# Mutating a nanobody against a Spo0A homolog

The target is the stage 0 sporulation protein A homolog from Flavonifractor plautii.

Target sequence: MKRSILVVDQSLDYCRWVTHALNGPMTEVLSALSTDEAIKFYTKYRFCLVIIDGVLAEQNKTRLLKILRETRVVPILALLPSVTSEKRTLFLRGGATAVLEKSCLVSELVAQTESLINLYLALNPEDGQFYTLAYGMDFIIDYMRHQLILDGEPIDMPRKEFEVLYDLARHPNQVLSAEQLYAHVWPDESCFNADASIKNHIMKIRKKLARYGKDCIRNVWGVGYSFSYPG

Starting nanobody, numbered sequentially rather than by an antibody scheme: QVQLVEYGGGSVQAGGYLRLSCVASGSISGIFIMGWYRQAPGKERELVASILNNGITHYADSVKGRFTISRDNAKNTVYLQMNSLKPEDTAVYYCAALQNLPRLTYYWGQGTQVTVSS

Here is the predicted structure of the unmutated complex.
């Protein structure tokens, strides 16, 4: 099961922009183009975050936010064309967890989203447990928190290196080609030189693992890469 | 803080069986994996088995097929069923837990002796 995000906005183009910003191997975005569709999806599917157009949510004095809040405890990010003190206060009191401008940078949207999802998972650990890979208690990959733990130490790793490692580790003893790894980790990008890109990421991952004596990624010449952790 | 208390150690003849349990108490929110380690005299501590909250297990090669780890989430208890015991299984067995709330922390039990005589 993937981390599921509900995006509620009447603009299909904006929903696509959010989807491209947030989509990933273990993250899916579902778009609702109306309040009625949002309620239908919210009652039918389990989400770890709702991102909602503030103009749409403002209808009936933020009644949609109250309905969502009363149904389940899920973080709600409201996106507004402009954020004033009065608007921020209105939305926070109406049930939004955070407020951000629609004109924000992709990096700001991603950071806010991950912060809210991490809070949700801290409060609902059962929802995150399918994404944790544990090889004993000394090699742990927590995808929901983007955290690699080696011998009890959290390891600092760039997001794309972490995602390549996770994709390999979730398919243990299976050979994944550079094209498969690239497509899984960069789903919105065309693959013009996946071999070179993946080789570089694998090299950096191996260097970090080697500091802890972990040798768990094999090259399969002419085919790709495989993960194996000895027990 | 989290406290781990082991039960069920003791002496048994080779080919016998024992069942260990470990009860977690205190601020147990955020524990996502529990397991067993063992340490024989003069040897390094080694993983025996671990179990995630979702029931996914991992075993050391030396115990696969003989030992079974399980958990009862309602009682915050993890079990190690040890069958077909051998003298080389003689060790102090330690319960361990890993908590990731508010931050990553290992916890260890006091240990319980398991002795397997020939």
């Amino acid at each position: 099961m993937k981390r599921s995000i509900l995006v509620v906005d009447q603009s299909l183009d904006y929903c696509r922009w959010v989807t491209h910003a947030l989509n990933g191997p273990m993250t899916e975005v579902l778009s609702a183009l109306s309040t009625d569709e949002a309620i239908k999806f919210y009652t039918k599917y389990r989400f770890c975050l709702v991102i909602i157009d503030g103009v749409l949510a403002e209808q009936n004095k933020t009644r949609l936010l109250k309905i969502l809040r009363e149904t389940r405890v899920v973080p709600i990010l409201a996106l507004l064309p402009s954020v004033t003190s009065e608007k921020r206060t209105l939305f926070l009191r109406g049930g939004a967890t955070a407020v951000l401008e629609k004109s924000c940078l992709v990096s700001e949207l991603v950071a806010q989203t991950e912060s809210l999802i991490n809070l949700y998972l801290a409060l609902n650990p059962e929802d995150g447990q399918f994404y944790t890979l544990a090889y004993g208690m000394d090699f742990i990959i927590d995808y929901m928190r983007h955290q690699l733990i080696l011998d009890g130490e959290p390891i600092d790793m760039p997001r794309k290196e972490f995602e390549v490692l996770y994709d390999l580790a979730r398919h243990p003893n299976q050979v994944l080609s550079a094209e498969q790894l690239y497509a899984h980790v960069w789903p919105d990008e065309s693959c013009f030189n996946a071999d070179a890109s993946i080789k570089n990421h694998i090299m950096k991952i191996r260097k970090k693992l080697a500091r802890y004596g972990k040798d768990c990624i094999r090259n399969v010449w002419g085919v790709g890469y495989s993960f194996s952790y000895p027990g | 803080q989290v406290q781990l208390v082991e039960y069920g150690g003791g002496s048994v003849q080779a080919g016998g069986y024992l069942r260990l349990s470990c009860v977690a108490s205190g601020s147990i929110s955020g524990i996502f994996i529990m397991g067993w380690y063992r340490q024989a005299p003069g040897k390094e501590r080694e993983l025996v088995a671990s179990i995630l909250n979702n029931g996914i297990t991992h075993y050391a090669d030396s115990v696969k097929g003989r030992f079974t780890i399980s958990r009862d989430n309602a009682k915050n208890t993890v079990y190690l069923q040890m069958n077909s015991l051998k003298p080389e299984d003689t060790a102090v067995y330690y319960c361990a837990a890993l908590q990731n709330l508010p931050r990553l922390t290992y916890y260890w039990g006091q240990g319980t002796q398991v002795t397997v005589s020939s």

Every structure and every verdict on binding here comes from computation, not measurement.

## N54H

Q: The binder's N54, in CDR2, rests against target Q129 and hydrogen-bonds to its backbone. What happens with histidine in its place?

A: The modelled interface is about as good as before. H54 still touches Q129 but loses the hydrogen bond, which suggests that this bond matters little. The starting design stays.

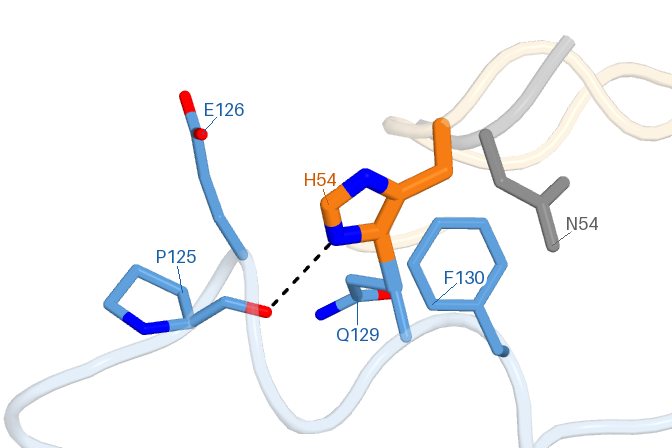
N54H near target E126 and Q129, with the old side chain gray, the new one orange and target residues blue. In every panel, a dashed line is a polar contact in that particular model; the text goes by what most predictions agree on, which may be fewer bonds.

## L52N/I56E/N100V

Q: In the binder's CDR2, L52 lies against target A134 and I56 has no lasting contact. In CDR3, N100 hydrogen-bonds to target Q147. How does L52N/I56E/N100V fare?

A: It comes out behind in the prediction and is dropped. The candidate cannot be placed reliably on the target. Losing a hydrophobic contact, adding a charge or removing a hydrogen bond could each be responsible.

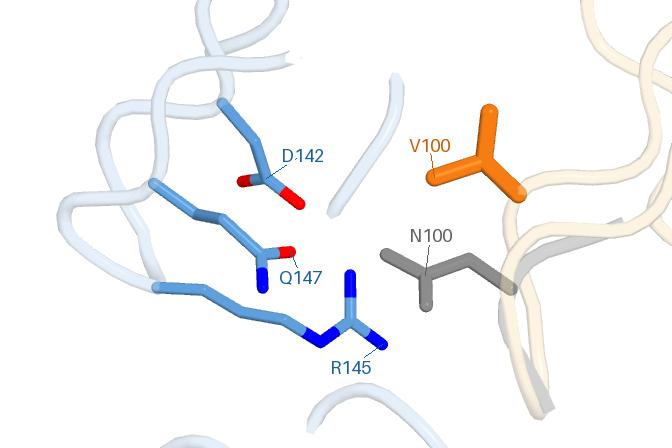
N100V near target D142, R145 and Q147.

## N53P

Q: The binder's N53, in CDR2, only grazes target Q129. What does proline, which restricts the backbone, do here?

A: The prediction is essentially level. P53 sits more fully against Q129, and the binder's framework Y37 gains a hydrogen bond to target D138. The loop seems to tolerate proline, but the added contacts bring no clear benefit and the mutation is not kept.

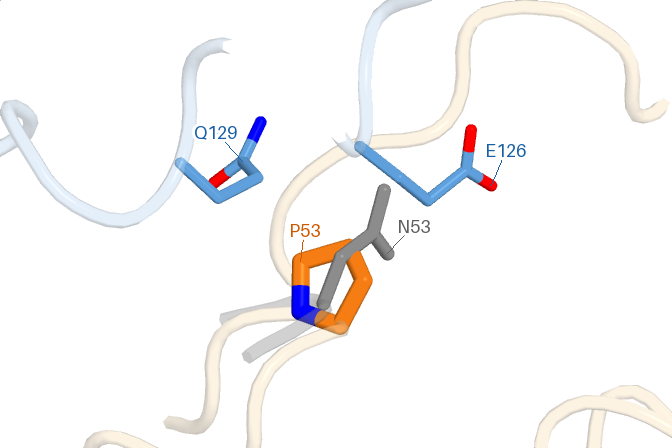
N53P beside target E126 and Q129.

## G35Y

Q: The binder's G35, in CDR1, has no side chain and makes faint contact with target M137. What follows when it becomes tyrosine?

A: The modelled interface deteriorates sharply, leaving no dependable binding arrangement. Binder residues I33, Y37, S50, A96 and Y106 already surround target M137, so the ring probably takes space that the methionine needs. Glycine stays.

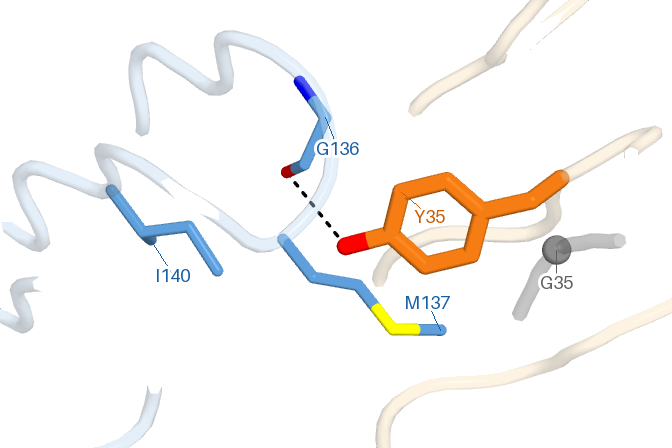
G35Y with target G136, M137 and I140.

## I33V/I56E/N100V

Q: The binder's I33, in CDR1, touches target M137, while its I56 has no steady partner and its N100 bonds to target Q147. Where does I33V/I56E/N100V land?

A: Behind the starting design in the prediction, with its position on the target uncertain. Shortening I33 might loosen the fit around M137, but the other two mutations also appeared in an earlier losing candidate, so the cause is unresolved. None is kept.

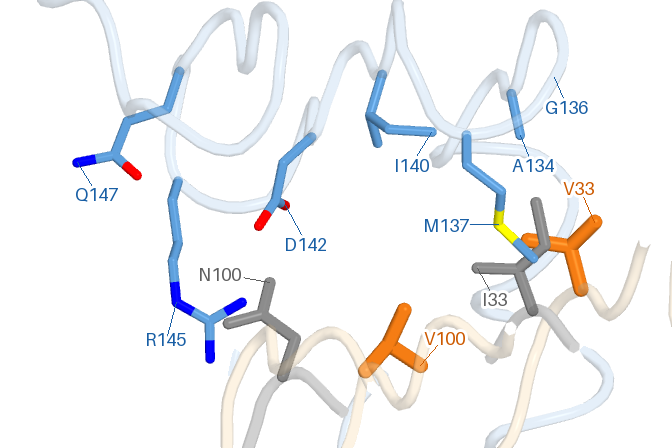
I33V and N100V with target residues including M137, I140 and Q147.

## N100V

Q: Now take N100V alone, exchanging the binder amide that bonds to target Q147 for a small, branched hydrocarbon. What is the effect?

A: The modelled interface deteriorates, and no trustworthy placement emerges. Valine's side chain cannot hydrogen-bond, so it probably suits this polar patch poorly. The mutation is set aside. It could account for both triple-mutant setbacks, although that does not clear its companions.

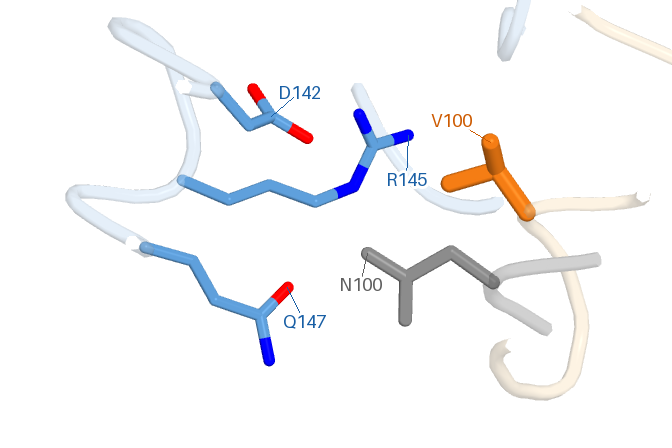
N100V alone, beside target D142, R145 and Q147.

## F32Q

Q: The ring of the binder's F32, in CDR1, leans on target I140. How does polar glutamine compare?

A: The two come out about even in the prediction. Q32 hydrogen-bonds to target D142 instead, so a polar contact may compensate for the lost hydrophobic one. The starting design remains the best design so far.

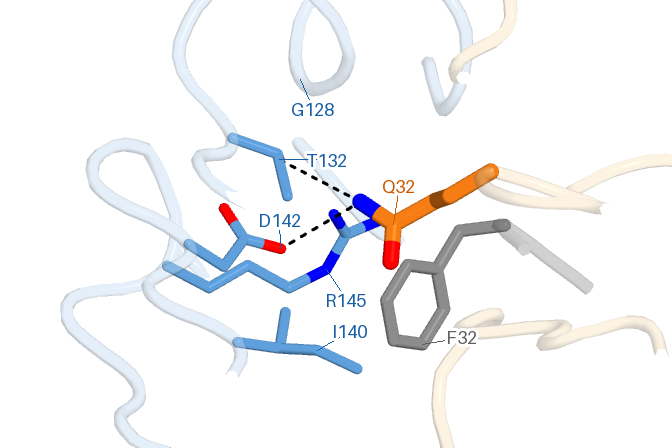
F32Q near target T132, I140 and D142.

## G35H

Q: Return to the binder's G35, at the edge of target M137. Histidine is smaller than tyrosine and has a polar ring. How does it do?

A: It falls far behind in the prediction and is discarded. With no settled pose, new contacts cannot be read, but even this ring is probably too bulky beside M137.

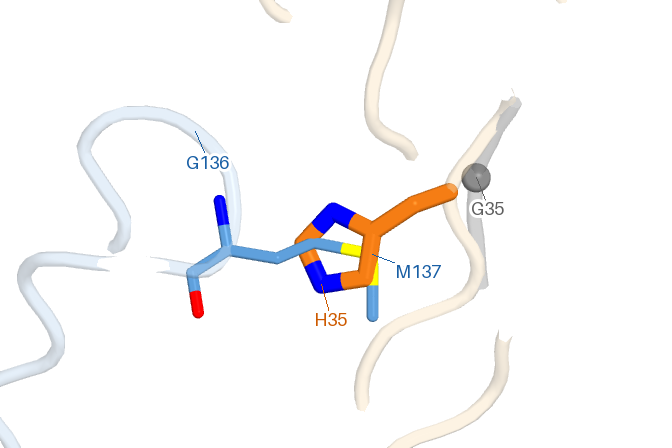
G35H laid onto the earlier design's pose, near target G136 and M137.

## S50F

Q: The binder's small S50, in CDR2, also touches target M137. Aromatic rings often pair well with methionine. What does phenylalanine bring?

A: A large deterioration of the modelled interface, with no convincing fit to the target. The likely explanation is crowding, since compatible chemistry helps only where there is room. Serine stays.

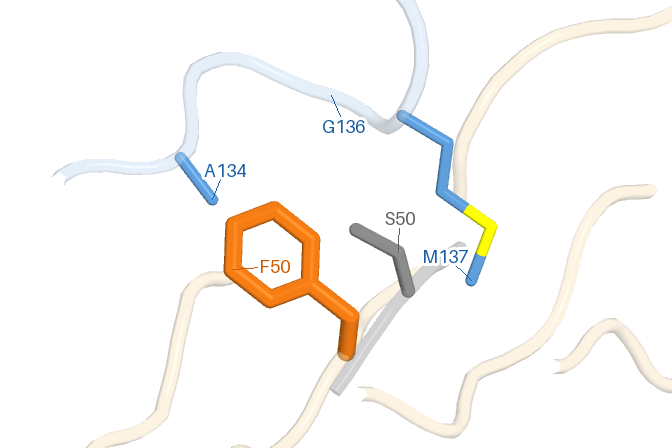
S50F with target A134, G136 and M137.

## G35R

Q: Arginine is long, flexible and positively charged. What if it replaces the binder's G35, which just brushes target M137?

A: The candidate comes out far behind in the prediction, lacks a reliable placement and is dropped. Tyrosine, histidine and arginine differ chemically yet fare alike, which points to size as the shared problem.

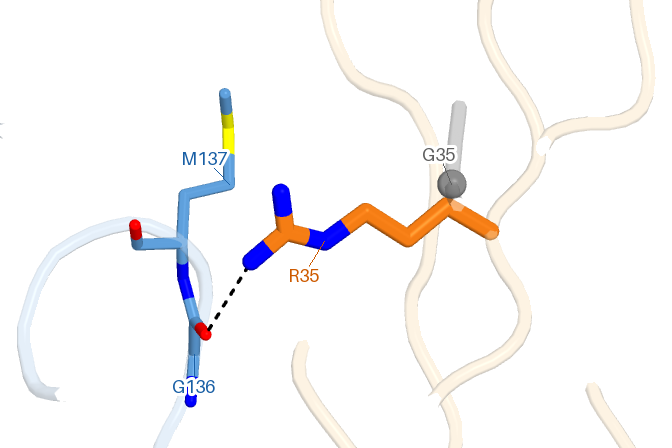
G35R beside target G136 and M137.

## P102F

Q: The binder's P102, in CDR3, makes no consistent contact with the target. What comes of putting phenylalanine there?

A: The modelled interface improves, making this the best design so far. F102 reaches A122 on a target helix, plausibly adding a hydrophobic foothold, and removing proline may also let the loop adjust.

Contacts shift elsewhere too. Binder F32 moves from target I140 to Q129, and binder Y37 touches and hydrogen-bonds to target D138. The bonds from binder N54 to the target's Q129 backbone and from binder N100 to target Q147 disappear, so neither seems essential in this arrangement.

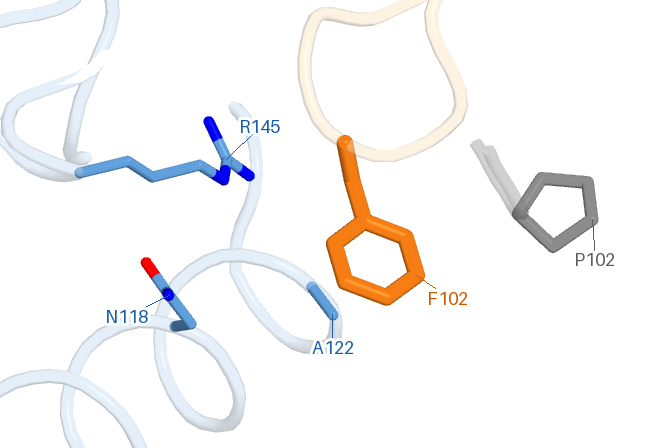
P102F near target N118, A122 and R145, with the old binder laid onto the new pose.

## N53K/N100Y/L101R

Q: With F102 in place, the binder's N53 hydrogen-bonds to target Q129, its N100 has no steady partner, and its L101, in CDR3, lies against target T132 and D142. How does N53K/N100Y/L101R compare?

A: It comes out ahead in the prediction, and all three mutations carry forward. K53 forms a salt bridge with target E126. Y100 nestles among target P125, G128, Q129, D142 and R145, hydrogen-bonding to D142 and R145. R101 bonds to target R145 through its own backbone, an interaction that does not require arginine's charge.

Elsewhere, the binder's G30 backbone bonds to target Q129, and its L47 and S50 gain contact with target M137. Binder I33 leaves target I140, while binder Y37 loses its bond to the M137 backbone and its close fit against target D138. The tyrosine and the salt bridge both look useful, but this candidate cannot apportion the credit.

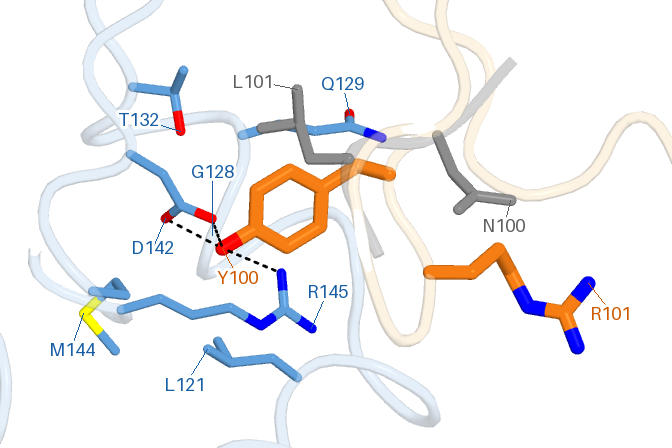
N100Y and L101R among target residues including Q129, T132, D142 and R145.

## I31N/S50L/R103W

Q: The binder's I31, in CDR1, skims target Q129, its S50 contacts target M137, and its R103, in CDR3, lightly touches target R145. What does I31N/S50L/R103W do?

A: The modelled interface deteriorates greatly, no clear pose remains, and the candidate is dropped. Crowding of M137 by leucine would echo S50F, but either of the other mutations could contribute.

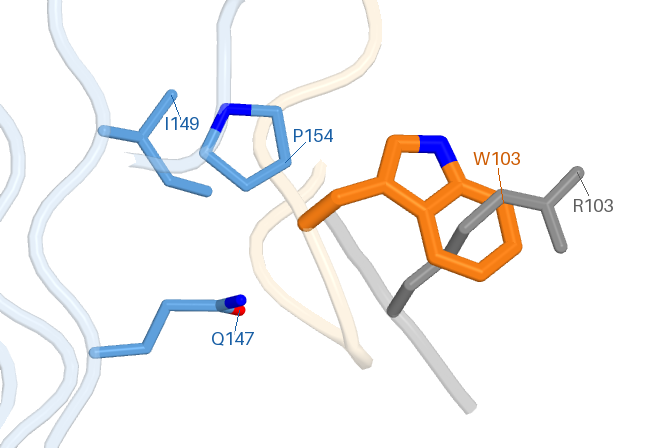
R103W laid onto the earlier design's pose, near target Q147, I149 and P154.

## Y100V

Q: The binder's Y100 spans from target P125, G128 and Q129 to its hydrogen-bond partners D142 and R145. What happens when it becomes valine?

A: The candidate falls behind the best design so far in the prediction. V100 only skims target P125, Q129 and T132, although binder I33 gains contact with target A134. Valine apparently lacks the reach and the polar tip that this site favors, so tyrosine stays.

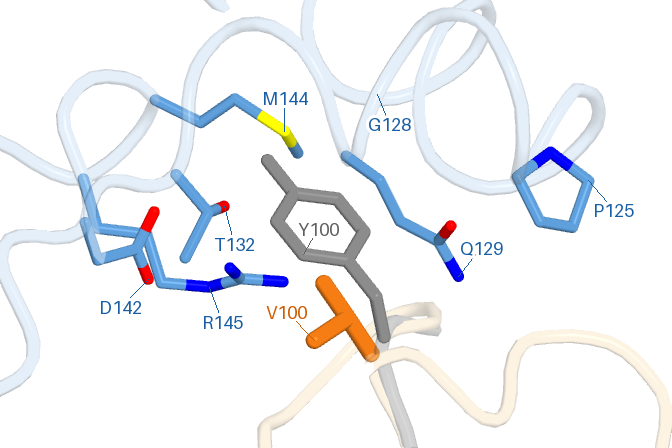
Y100V with target residues including P125, Q129, D142 and R145.

## Y100K

Q: The binder's Y100 bonds to both the target's acidic D142 and its basic R145. How does a long, positively charged lysine fare there?

A: It comes out far behind in the prediction and is not kept. K100 hydrogen-bonds to target Q147 but lies against R145, bringing like charges together. The backbone bond from binder R101 to R145 is lost, binder L47 leaves target M137, and binder H58 shifts from target Y229 to Y135. Repulsion on top of the lost ring may explain why lysine costs more than valine.

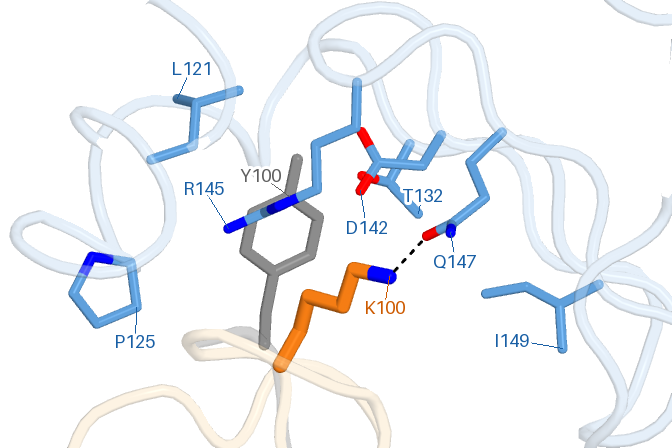
Y100K near target D142, R145 and Q147.

## F102W

Q: The binder's F102 now rests on target L119 and A122, and its backbone hydrogen-bonds to target R145. What does the larger tryptophan do?

A: The modelled interface improves, and the mutation is kept. W102 preserves those contacts and extends to target N118. Its broader ring system probably covers more of the helix, continuing the trend from proline to phenylalanine.

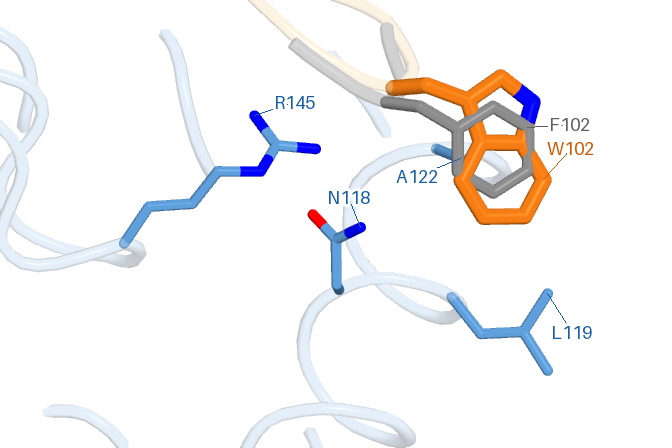
F102W with target N118, L119, A122 and R145.

## N53K/N100Y/L101R/P102W

The best design overall carries these four mutations. It comes out far ahead of the start in the prediction, although confidence in its modelled interface is only moderate.

Final sequence: QVQLVEYGGGSVQAGGYLRLSCVASGSISGIFIMGWYRQAPGKERELVASILKNGITHYADSVKGRFTISRDNAKNTVYLQMNSLKPEDTAVYYCAALQYRWRLTYYWGQGTQVTVSS

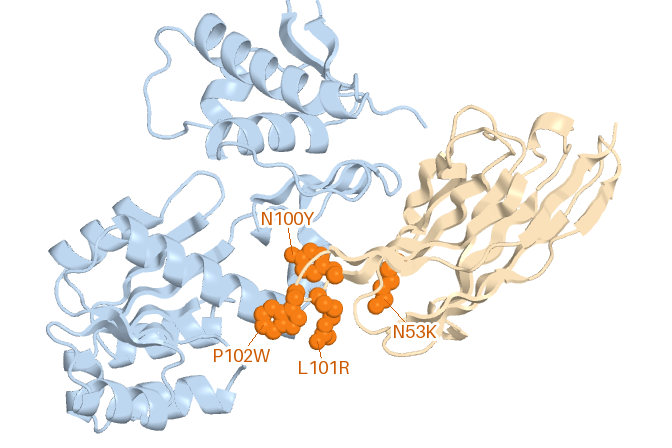
The whole final complex, with the target pale blue, the binder pale orange and side chains that differ from the start as orange spheres.

## What this target wants from a binder

The predictions favor a largely hydrophobic cradle for target M137, formed by binder I33, Y37, L47, S50, A96 and Y106. They also favor leaving room there, with glycine at binder position 35 and a small residue at 50. Every candidate that enlarges either falls far behind.

In CDR3, they favor large aromatics at two sites. Tyrosine at binder position 100 offers a ring to the target surface around P125, G128 and Q129, along with hydrogen bonds to D142 and R145. At binder position 102, tryptophan does best of the residues tried, covering target N118, L119 and A122. Backbone bonds from binder positions 101 and 102 also engage target R145.

Lysine at binder position 53 complements target E126, though its benefit is never isolated, and binder positions 32 and 54 tolerate the polar replacements tried in the starting design. The clearest things to avoid, according to the predictions, are added bulk around target M137, a short hydrophobic side chain at binder position 100, and a positive charge at that position facing target R145.